A phenylalanine sits among the helices of this site, with isoleucines nearby and acidic side chains around them. The target is heat shock cognate 70 from Sinocyclocheilus grahami, possibly just one domain of it, and the binder is a 115-residue nanobody.

Target sequence: MVQEADQYRAEDEVQKEKITARNTLESLAFNMTSTVEDDKLKDKISAEDKKTIDKCIEVIAWLDRNQTAEKDEYEHQQKELEKVCNPIITKLYQGAGGMPGGMPGGFPGGAGSSPSSGPTIEEVD

Starting nanobody: QVQLQESGGGLVQAGGSLRLSCAVSGITISNIINYWYRQAPGKQRELVAIIVLKHATEYADSAKGRFTISRDNTKNTVYLQMDNLKPEDTAVYYCNARDNGINYWGQGTQVTVSS

Computed backbone of the complex, before any changes:
Amino acid sequence: MVQEADQYRAEDEVQKEKITARNTLESLAFNMTSTVEDDKLKDKISAEDKKTIDKCIEVIAWLDRNQTAEKDEYEHQQKELEKVCNPIITKLYQGAGGMPGGMPGGFPGGAGSSPSSGPTIEEVD
Amino acid sequence: QVQLQESGGGLVQAGGSLRLSCAVSGITISNIINYWYRQAPGKQRELVAIIVLKHATEYADSAKGRFTISRDNTKNTVYLQMDNLKPEDTAVYYCNARDNGINYWGQGTQVTVSS
């Protein structure tokens, strides 16, 4: 009885974590596609940056083919996509003089840009 | 209630063309992911094409260079232009809309390509 209840809770937590990881990856790919396709930013988006759309749609296609992937696989895909996306987001943020409204949660702290921001997310923890 | 209605299927000779339409109601397609799938008798359903937002598209290898996915946001409709059709393209074609983790499916439209 108790052992059975603990198993249901553990399985439920695993499914929640997988769903969250999948949705986070999908949202990143979708939002980055939206940012790069935004006509208001076309003067700030280079042809090289537009190649990021190819990576984003590749991730979306991967998600379709891997609907039963484990959390670690989703997180690996997200880490690889972030390597491509983060330089573009940083350029847009610094070049625009403010957030263009595409990535409100895009300040993970300490991307190595400026040390003037002493209070990072890591410090708050 | 979200509904997807495919149309434009039918019988066509090899080398011919068809344009499938998927009229969507109950959600707006401009901010979601749209797919076309197909399923031949006795086979698993397979992805044909994806469109994300304006211009981000991807195709299965079997469709590249022959099929084009597009959409008209003012009509809330997704299209699949199929050119140079082959008998192996014979299948039921399904439209899918994926909105915030939820998949909506149409009933499918039959495409039959005769040799």

All structures and binding effects here come from calculation, not experiment. Numbering runs sequentially along each chain, not by an antibody scheme. Every replacement is in the binder, whose binding loops are CDR1, CDR2 and CDR3. Each variant is compared with the baseline, the best design up to that point.

## Arginine at 54

Problem: What happens when CDR2 takes the replacement Lys54 to Arg?

Solution: A large loss is predicted. Lys54 forms a salt bridge with target Asp39 and a backbone hydrogen bond to target Glu37, while the variant has no reliable docked position. Arginine keeps the positive charge, so these contacts do not explain the result.

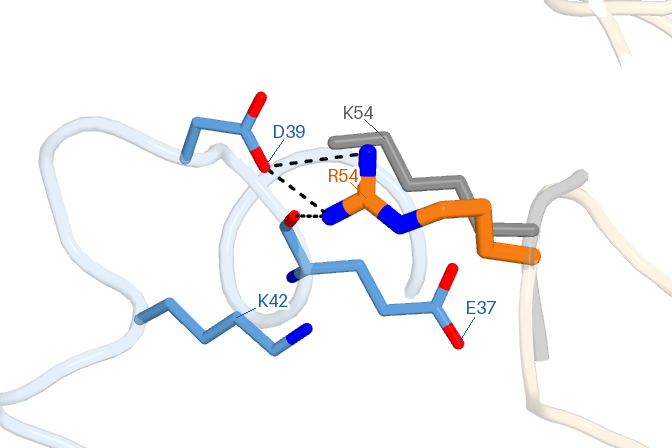
Lys54 to Arg near target Glu37, Asp39 and Lys42, with the old side chain gray, the new one orange and target residues blue. Dashes in these pictures mark polar contacts in a single prediction; a bond that most other predictions lack is treated as absent in the text.

## Aspartate at 56

Problem: How does Ala56 to Asp, also in CDR2, fare?

Solution: It is predicted to be very harmful. Ala56 hydrogen-bonds through the backbone to target Glu37, and with aspartate the complex becomes uncertain. The larger side chain may not fit, and its negative charge could add repulsion.

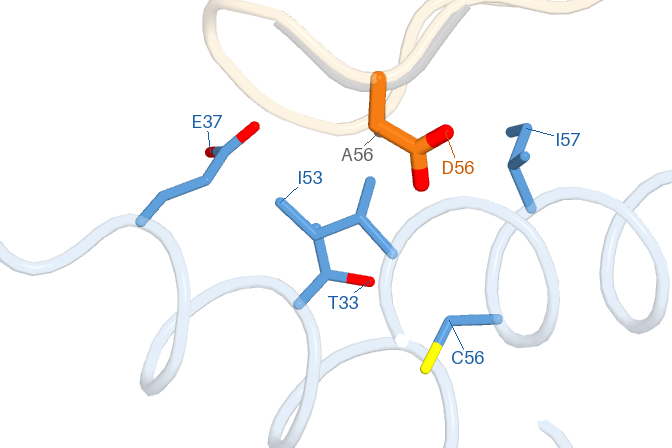
Ala56 to Asp, overlaid on the earlier pose, near target Thr33, Glu37 and Ile57.

## Glycine at 53

Problem: What does removing a CDR2 side chain, Leu53 to Gly, do?

Solution: The modelled interaction gets stronger. Leu53 lies against target Phe30, Thr33 and Ser34, whereas glycine only grazes target Glu37, and binder Glu58 loosens from target Ile57. Lost packing cannot explain a gain, but glycine may let the loop bend more comfortably. Gly53 joins the baseline.

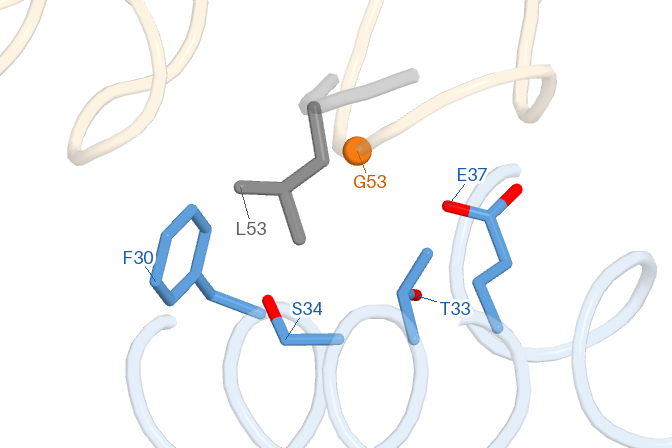
Leu53 to Gly beside target Phe30, Thr33, Ser34 and Glu37.

## Positions 52 and 98

Problem: What comes of pairing Val52 to Ile in CDR2 with Arg98 to Trp in CDR3?

Solution: The pair is predicted to be strongly deleterious. Val52 nestles among target Phe30, Thr33, Ile57 and Ile60. Arg98 forms a salt bridge with target Glu26, despite the nearby positive charge of target Arg22. Tryptophan cannot keep that bridge, but the variant gives no dependable structure, and either replacement could be responsible.

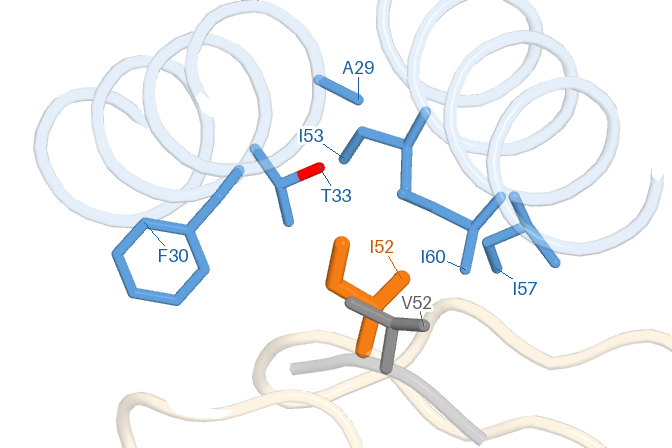
Val52 to Ile among target Phe30, Thr33, Ile57 and Ile60.

## Methionine at 56

Problem: How about an uncharged replacement in CDR2, Ala56 to Met?

Solution: It is expected to hurt badly. The baseline's backbone bond to target Glu37 gives way to an unresolved interface. Since neutral methionine fares like aspartate, size looks a likelier cause than charge.

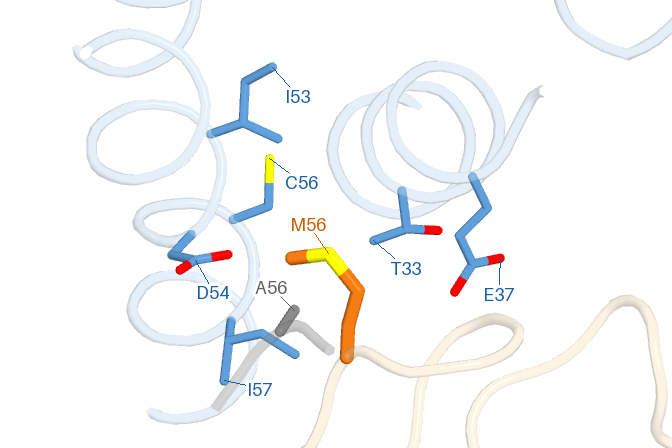
Ala56 to Met near target Thr33, Glu37, Ile53 and Ile57.

## Positions 58 and 98

Problem: What follows from Glu58 to Gly in CDR2 plus Arg98 to Phe in CDR3?

Solution: The modelled interaction gets much weaker, with no convincing arrangement of the chains. Binder Glu58 only brushes target Ile57 and Ala61, so losing Arg98's salt bridge to target Glu26 is a tempting explanation. However, glycine could also unsettle CDR2.

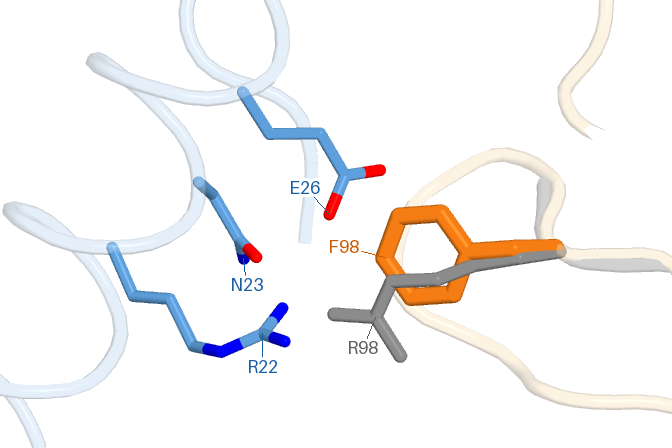
Arg98 to Phe, overlaid on the earlier pose, near target Arg22, Asn23 and Glu26.

## Leucine at 52

Problem: What is the effect of Val52 to Leu in CDR2?

Solution: It is predicted to be beneficial. Leucine keeps target Phe30, Thr33 and Ile57, and trades target Ile60 for Cys56. Binder Tyr35 picks up Ile60, and binder Glu58 returns to Ile57. The longer nonpolar side chain probably fills this hydrophobic patch better, and Leu52 is carried forward.

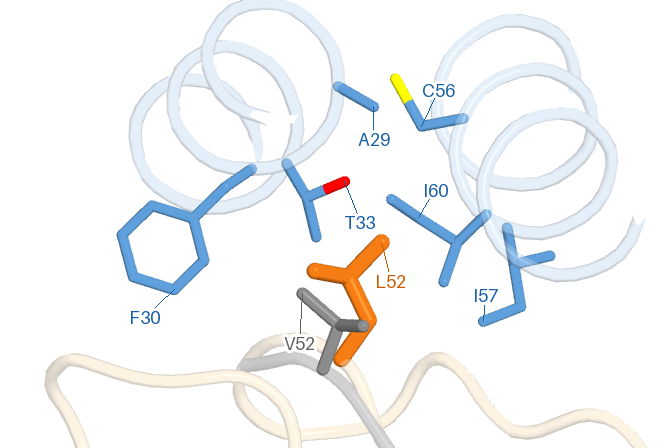
Val52 to Leu among target Phe30, Thr33, Cys56, Ile57 and Ile60.

## Arginine at 52

Problem: How does the same position respond to Leu52 to Arg?

Solution: A steep loss is predicted. Leucine's snug fit against target Phe30, Thr33, Cys56 and Ile57 is replaced by an uncertain complex. A long, charged side chain is probably costly to bury on such a greasy surface.

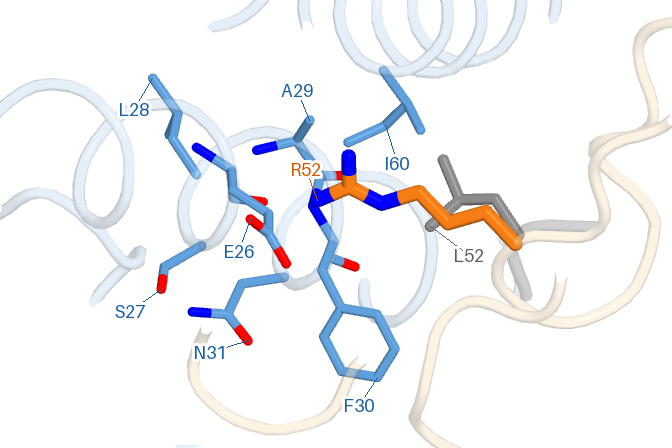
Leu52 to Arg, overlaid on the earlier pose, near target Glu26, Phe30 and Ile60.

## Tyrosine at 56

Problem: What does an aromatic ring in CDR2, Ala56 to Tyr, bring?

Solution: It is predicted to be highly deleterious. Ala56 now rests on target Ile57, and with tyrosine no trustworthy pose emerges. Aspartate, methionine and tyrosine differ in chemistry but all exceed alanine in size, which suggests a tight space.

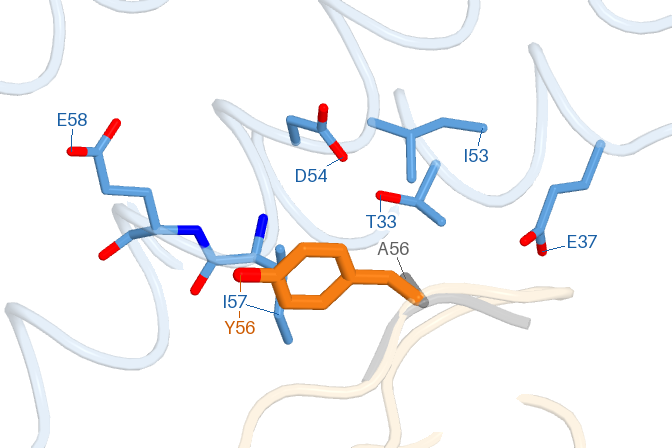
Ala56 to Tyr, overlaid on the earlier pose, near target Glu37, Ile53 and Ile57.

## Positions 31 and 35

Problem: How do Asn31 to Tyr and Tyr35 to Ser work together in CDR1?

Solution: They are expected to hurt a great deal, leaving the docking unclear. In the baseline, Asn31 skims target Phe30 and Tyr35 leans on target Ile60. Serine may leave a gap, or the new tyrosine may crowd Phe30; the pair does not tell us which.

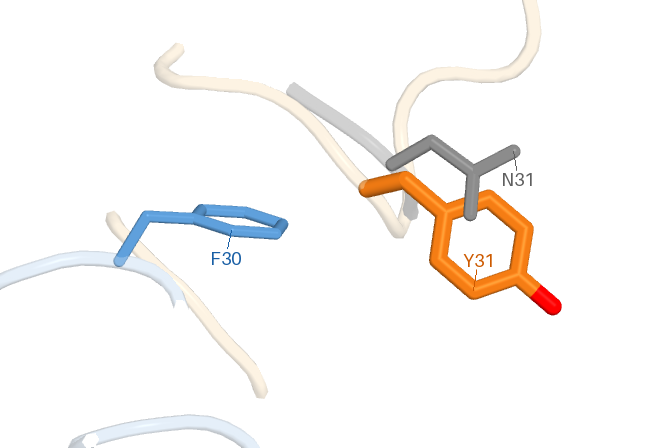
Asn31 to Tyr, overlaid on the earlier pose, beside target Phe30.

## Positions 98 and 100

Problem: What if CDR3 receives both Arg98 to Tyr and Asn100 to Tyr?

Solution: The modelled interaction becomes far weaker, and its geometry is in doubt. Arg98 pairs with target Glu26, while Asn100 lightly touches target Glu26 and Ser27. Bulky rings may suit this polar area poorly, though neither is tested alone.

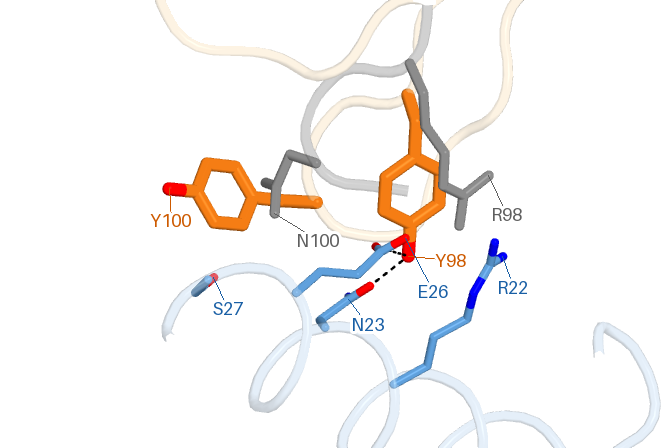
Arg98 to Tyr and Asn100 to Tyr near target Arg22, Asn23, Glu26 and Ser27.

## Positions 99 and 101

Problem: What about Asp99 to Arg with Gly101 to Phe, both in CDR3?

Solution: This is a predicted gain. Asp99 has no lasting target contact, but Arg99 forms a salt bridge with target Glu26 and lies against target Phe30. Where Gly101 only grazes target Asn23 and Glu26, Phe101 presses on target Arg22 and Leu63.

Elsewhere, binder Arg98 now pairs with target Asp64, binder Ile33 gains target Phe30, and Leu52 reaches target Ile60. Binder Tyr35 lets go of Ile60, Leu47 leaves Asp64, and Lys54 loses a hydrogen bond to the target Glu37 backbone. Better charge matching and added nonpolar contact may both contribute. Both replacements enter the baseline.

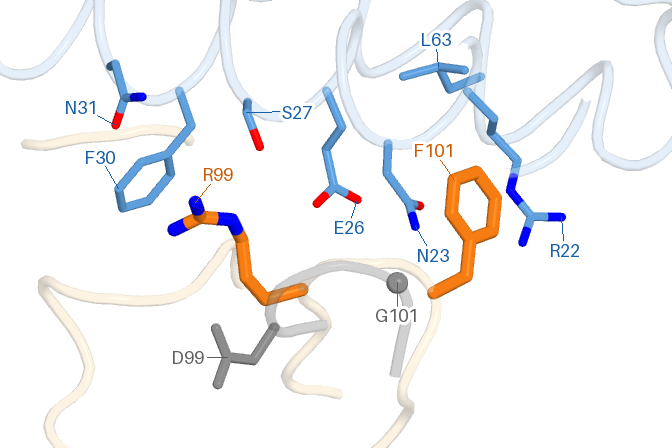
Asp99 to Arg and Gly101 to Phe near target Arg22, Glu26, Phe30 and Leu63.

## Positions 98 and 101

Problem: What results from Arg98 to Asn and Phe101 to Gln in CDR3?

Solution: The pair is predicted to be neutral. Asn98 gives up the bridge to target Asp64 and just brushes target Glu26. Gln101 keeps target Arg22, loses Leu63 and hydrogen-bonds to target Asn23. CDR2 contacts also shift, including a new bridge from Lys54 to target Asp43, which may offset the losses. The baseline stays, though Arg98 appears replaceable in this setting.

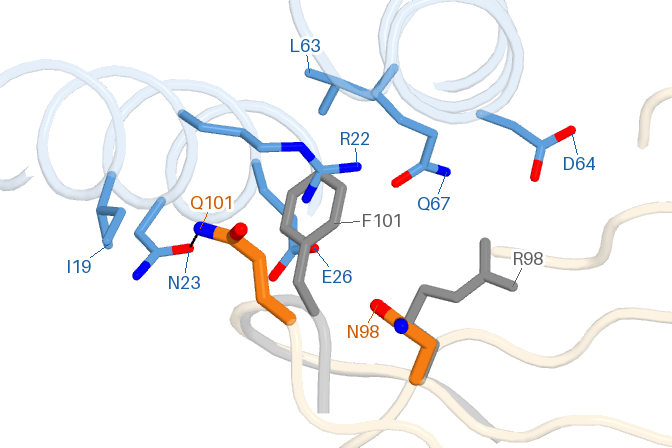
Arg98 to Asn and Phe101 to Gln near target Arg22, Asn23, Glu26, Leu63 and Asp64.

## Tryptophan at 58

Problem: How does the binder handle Glu58 to Trp in CDR2?

Solution: It is predicted to be harmless, with no real gain. Both side chains rest on target Ile57 and Ala61. Binder Tyr35 and Leu47 regain contacts while Leu52 and Ala56 lose some, so the ring seems only to redistribute packing. Glu58 stays.

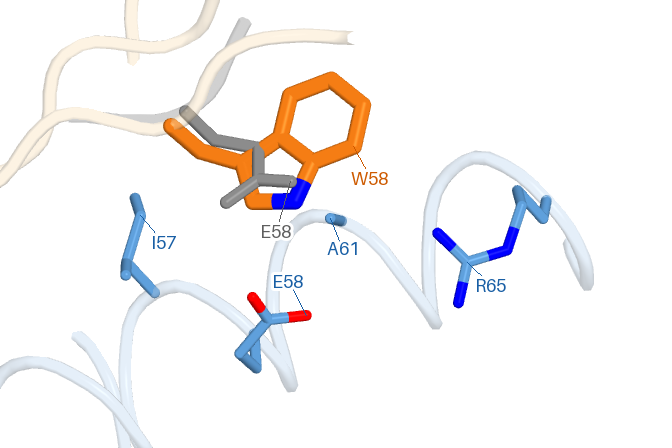
Glu58 to Trp near target Ile57, Ala61 and Arg65.

## Positions 30 and 98

Problem: What is the outcome of Ser30 to Asn in CDR1 with Arg98 to Tyr in CDR3?

Solution: A major loss is predicted, with no settled pose. Binder Ser30 hardly meets target Phe30, while Arg98 bridges to target Asp64. Every variant with a ring at 98 fares badly and the asparagine variant does not, which hints at trouble with bulky aromatics. Each carries another replacement, however.

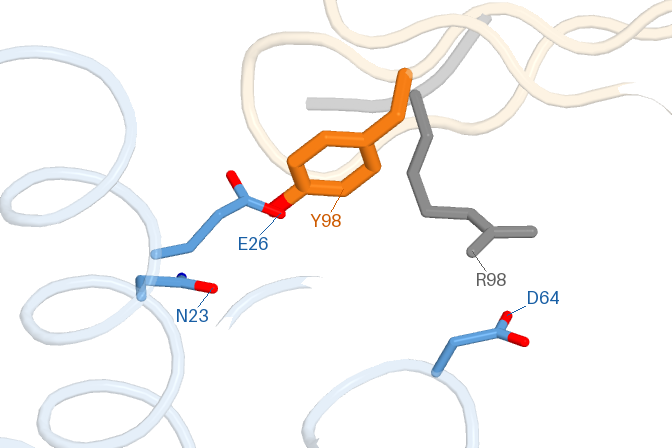
Arg98 to Tyr, overlaid on the earlier pose, near target Asn23, Glu26 and Asp64.

## Threonine at 100

Problem: What does Asn100 to Thr change in CDR3?

Solution: It is predicted to be neutral. The backbone hydrogen bond to target Glu26 survives, and threonine adds contact with target Asn23 while Phe101 slips off target Arg22. These shifts plausibly cancel, and Asn100 remains.

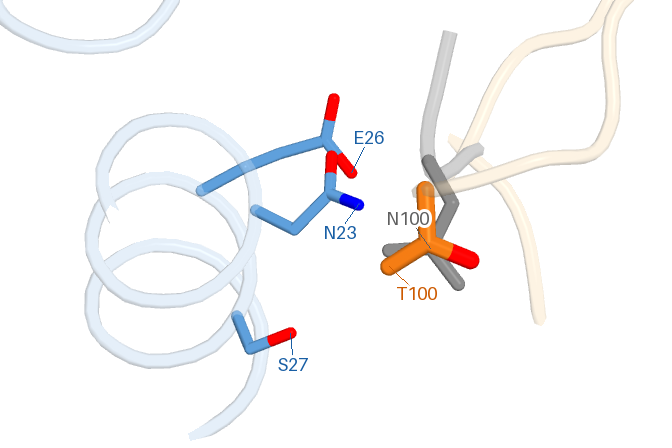
Asn100 to Thr beside target Asn23, Glu26 and Ser27.

## Positions 52 and 99

Problem: How does Leu52 to Tyr in CDR2 combine with Arg99 to Lys in CDR3?

Solution: The combination is predicted to be very harmful, and no credible complex emerges. Tyrosine may overfill Leu52's niche among target Phe30, Thr33, Cys56, Ile57 and Ile60. Lysine keeps Arg99's charge but may not reproduce its contacts with target Glu26 and Phe30. Their effects cannot be separated.

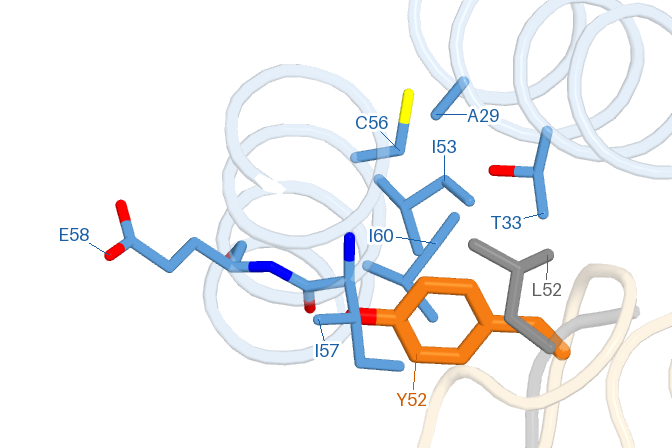
Leu52 to Tyr, overlaid on the earlier pose, near target Thr33, Cys56, Ile57 and Ile60.

## What this target wants

The best design carries Leu53 to Gly, Val52 to Leu, Asp99 to Arg and Gly101 to Phe. It is predicted to bind far better than the start, with a confidently modelled interface.

Final nanobody: QVQLQESGGGLVQAGGSLRLSCAVSGITISNIINYWYRQAPGKQRELVAIILGKHATEYADSAKGRFTISRDNTKNTVYLQMDNLKPEDTAVYYCNARRNFINYWGQGTQVTVSS

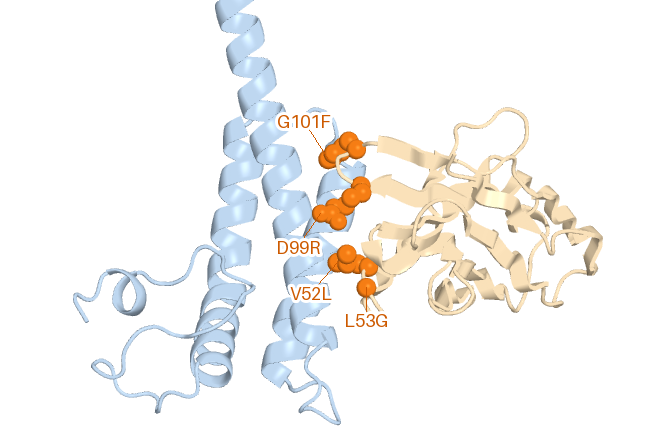
The final complex, with the target pale blue, the binder pale orange and side chains that differ from the start as orange spheres.

The predictions favor medium-sized nonpolar side chains over target Phe30, Ile57 and Ile60, supplied by binder Ile33, Ile50 and especially Leu52. Nearby, they favor glycine at binder position 53, alanine at 56 and lysine at 54, with backbone hydrogen bonds tying CDR2 to target Glu37.

Around that core, they favor partners for the target's acids: binder Arg99 and the Asn100 backbone bond at Glu26, and binder Tyr35, Tyr37 and Arg98 at Asp64. Phe101 covers target Arg22 and Leu63, though its benefit is seen only alongside Arg99. Binder positions 58 and 100 allow some variation, as do 98 and 101 when changed together to asparagine and glutamine.

The predictions argue against enlarging binder position 56, against arginine at 52 or 54 and, less certainly, against aromatic rings at 52 or 98.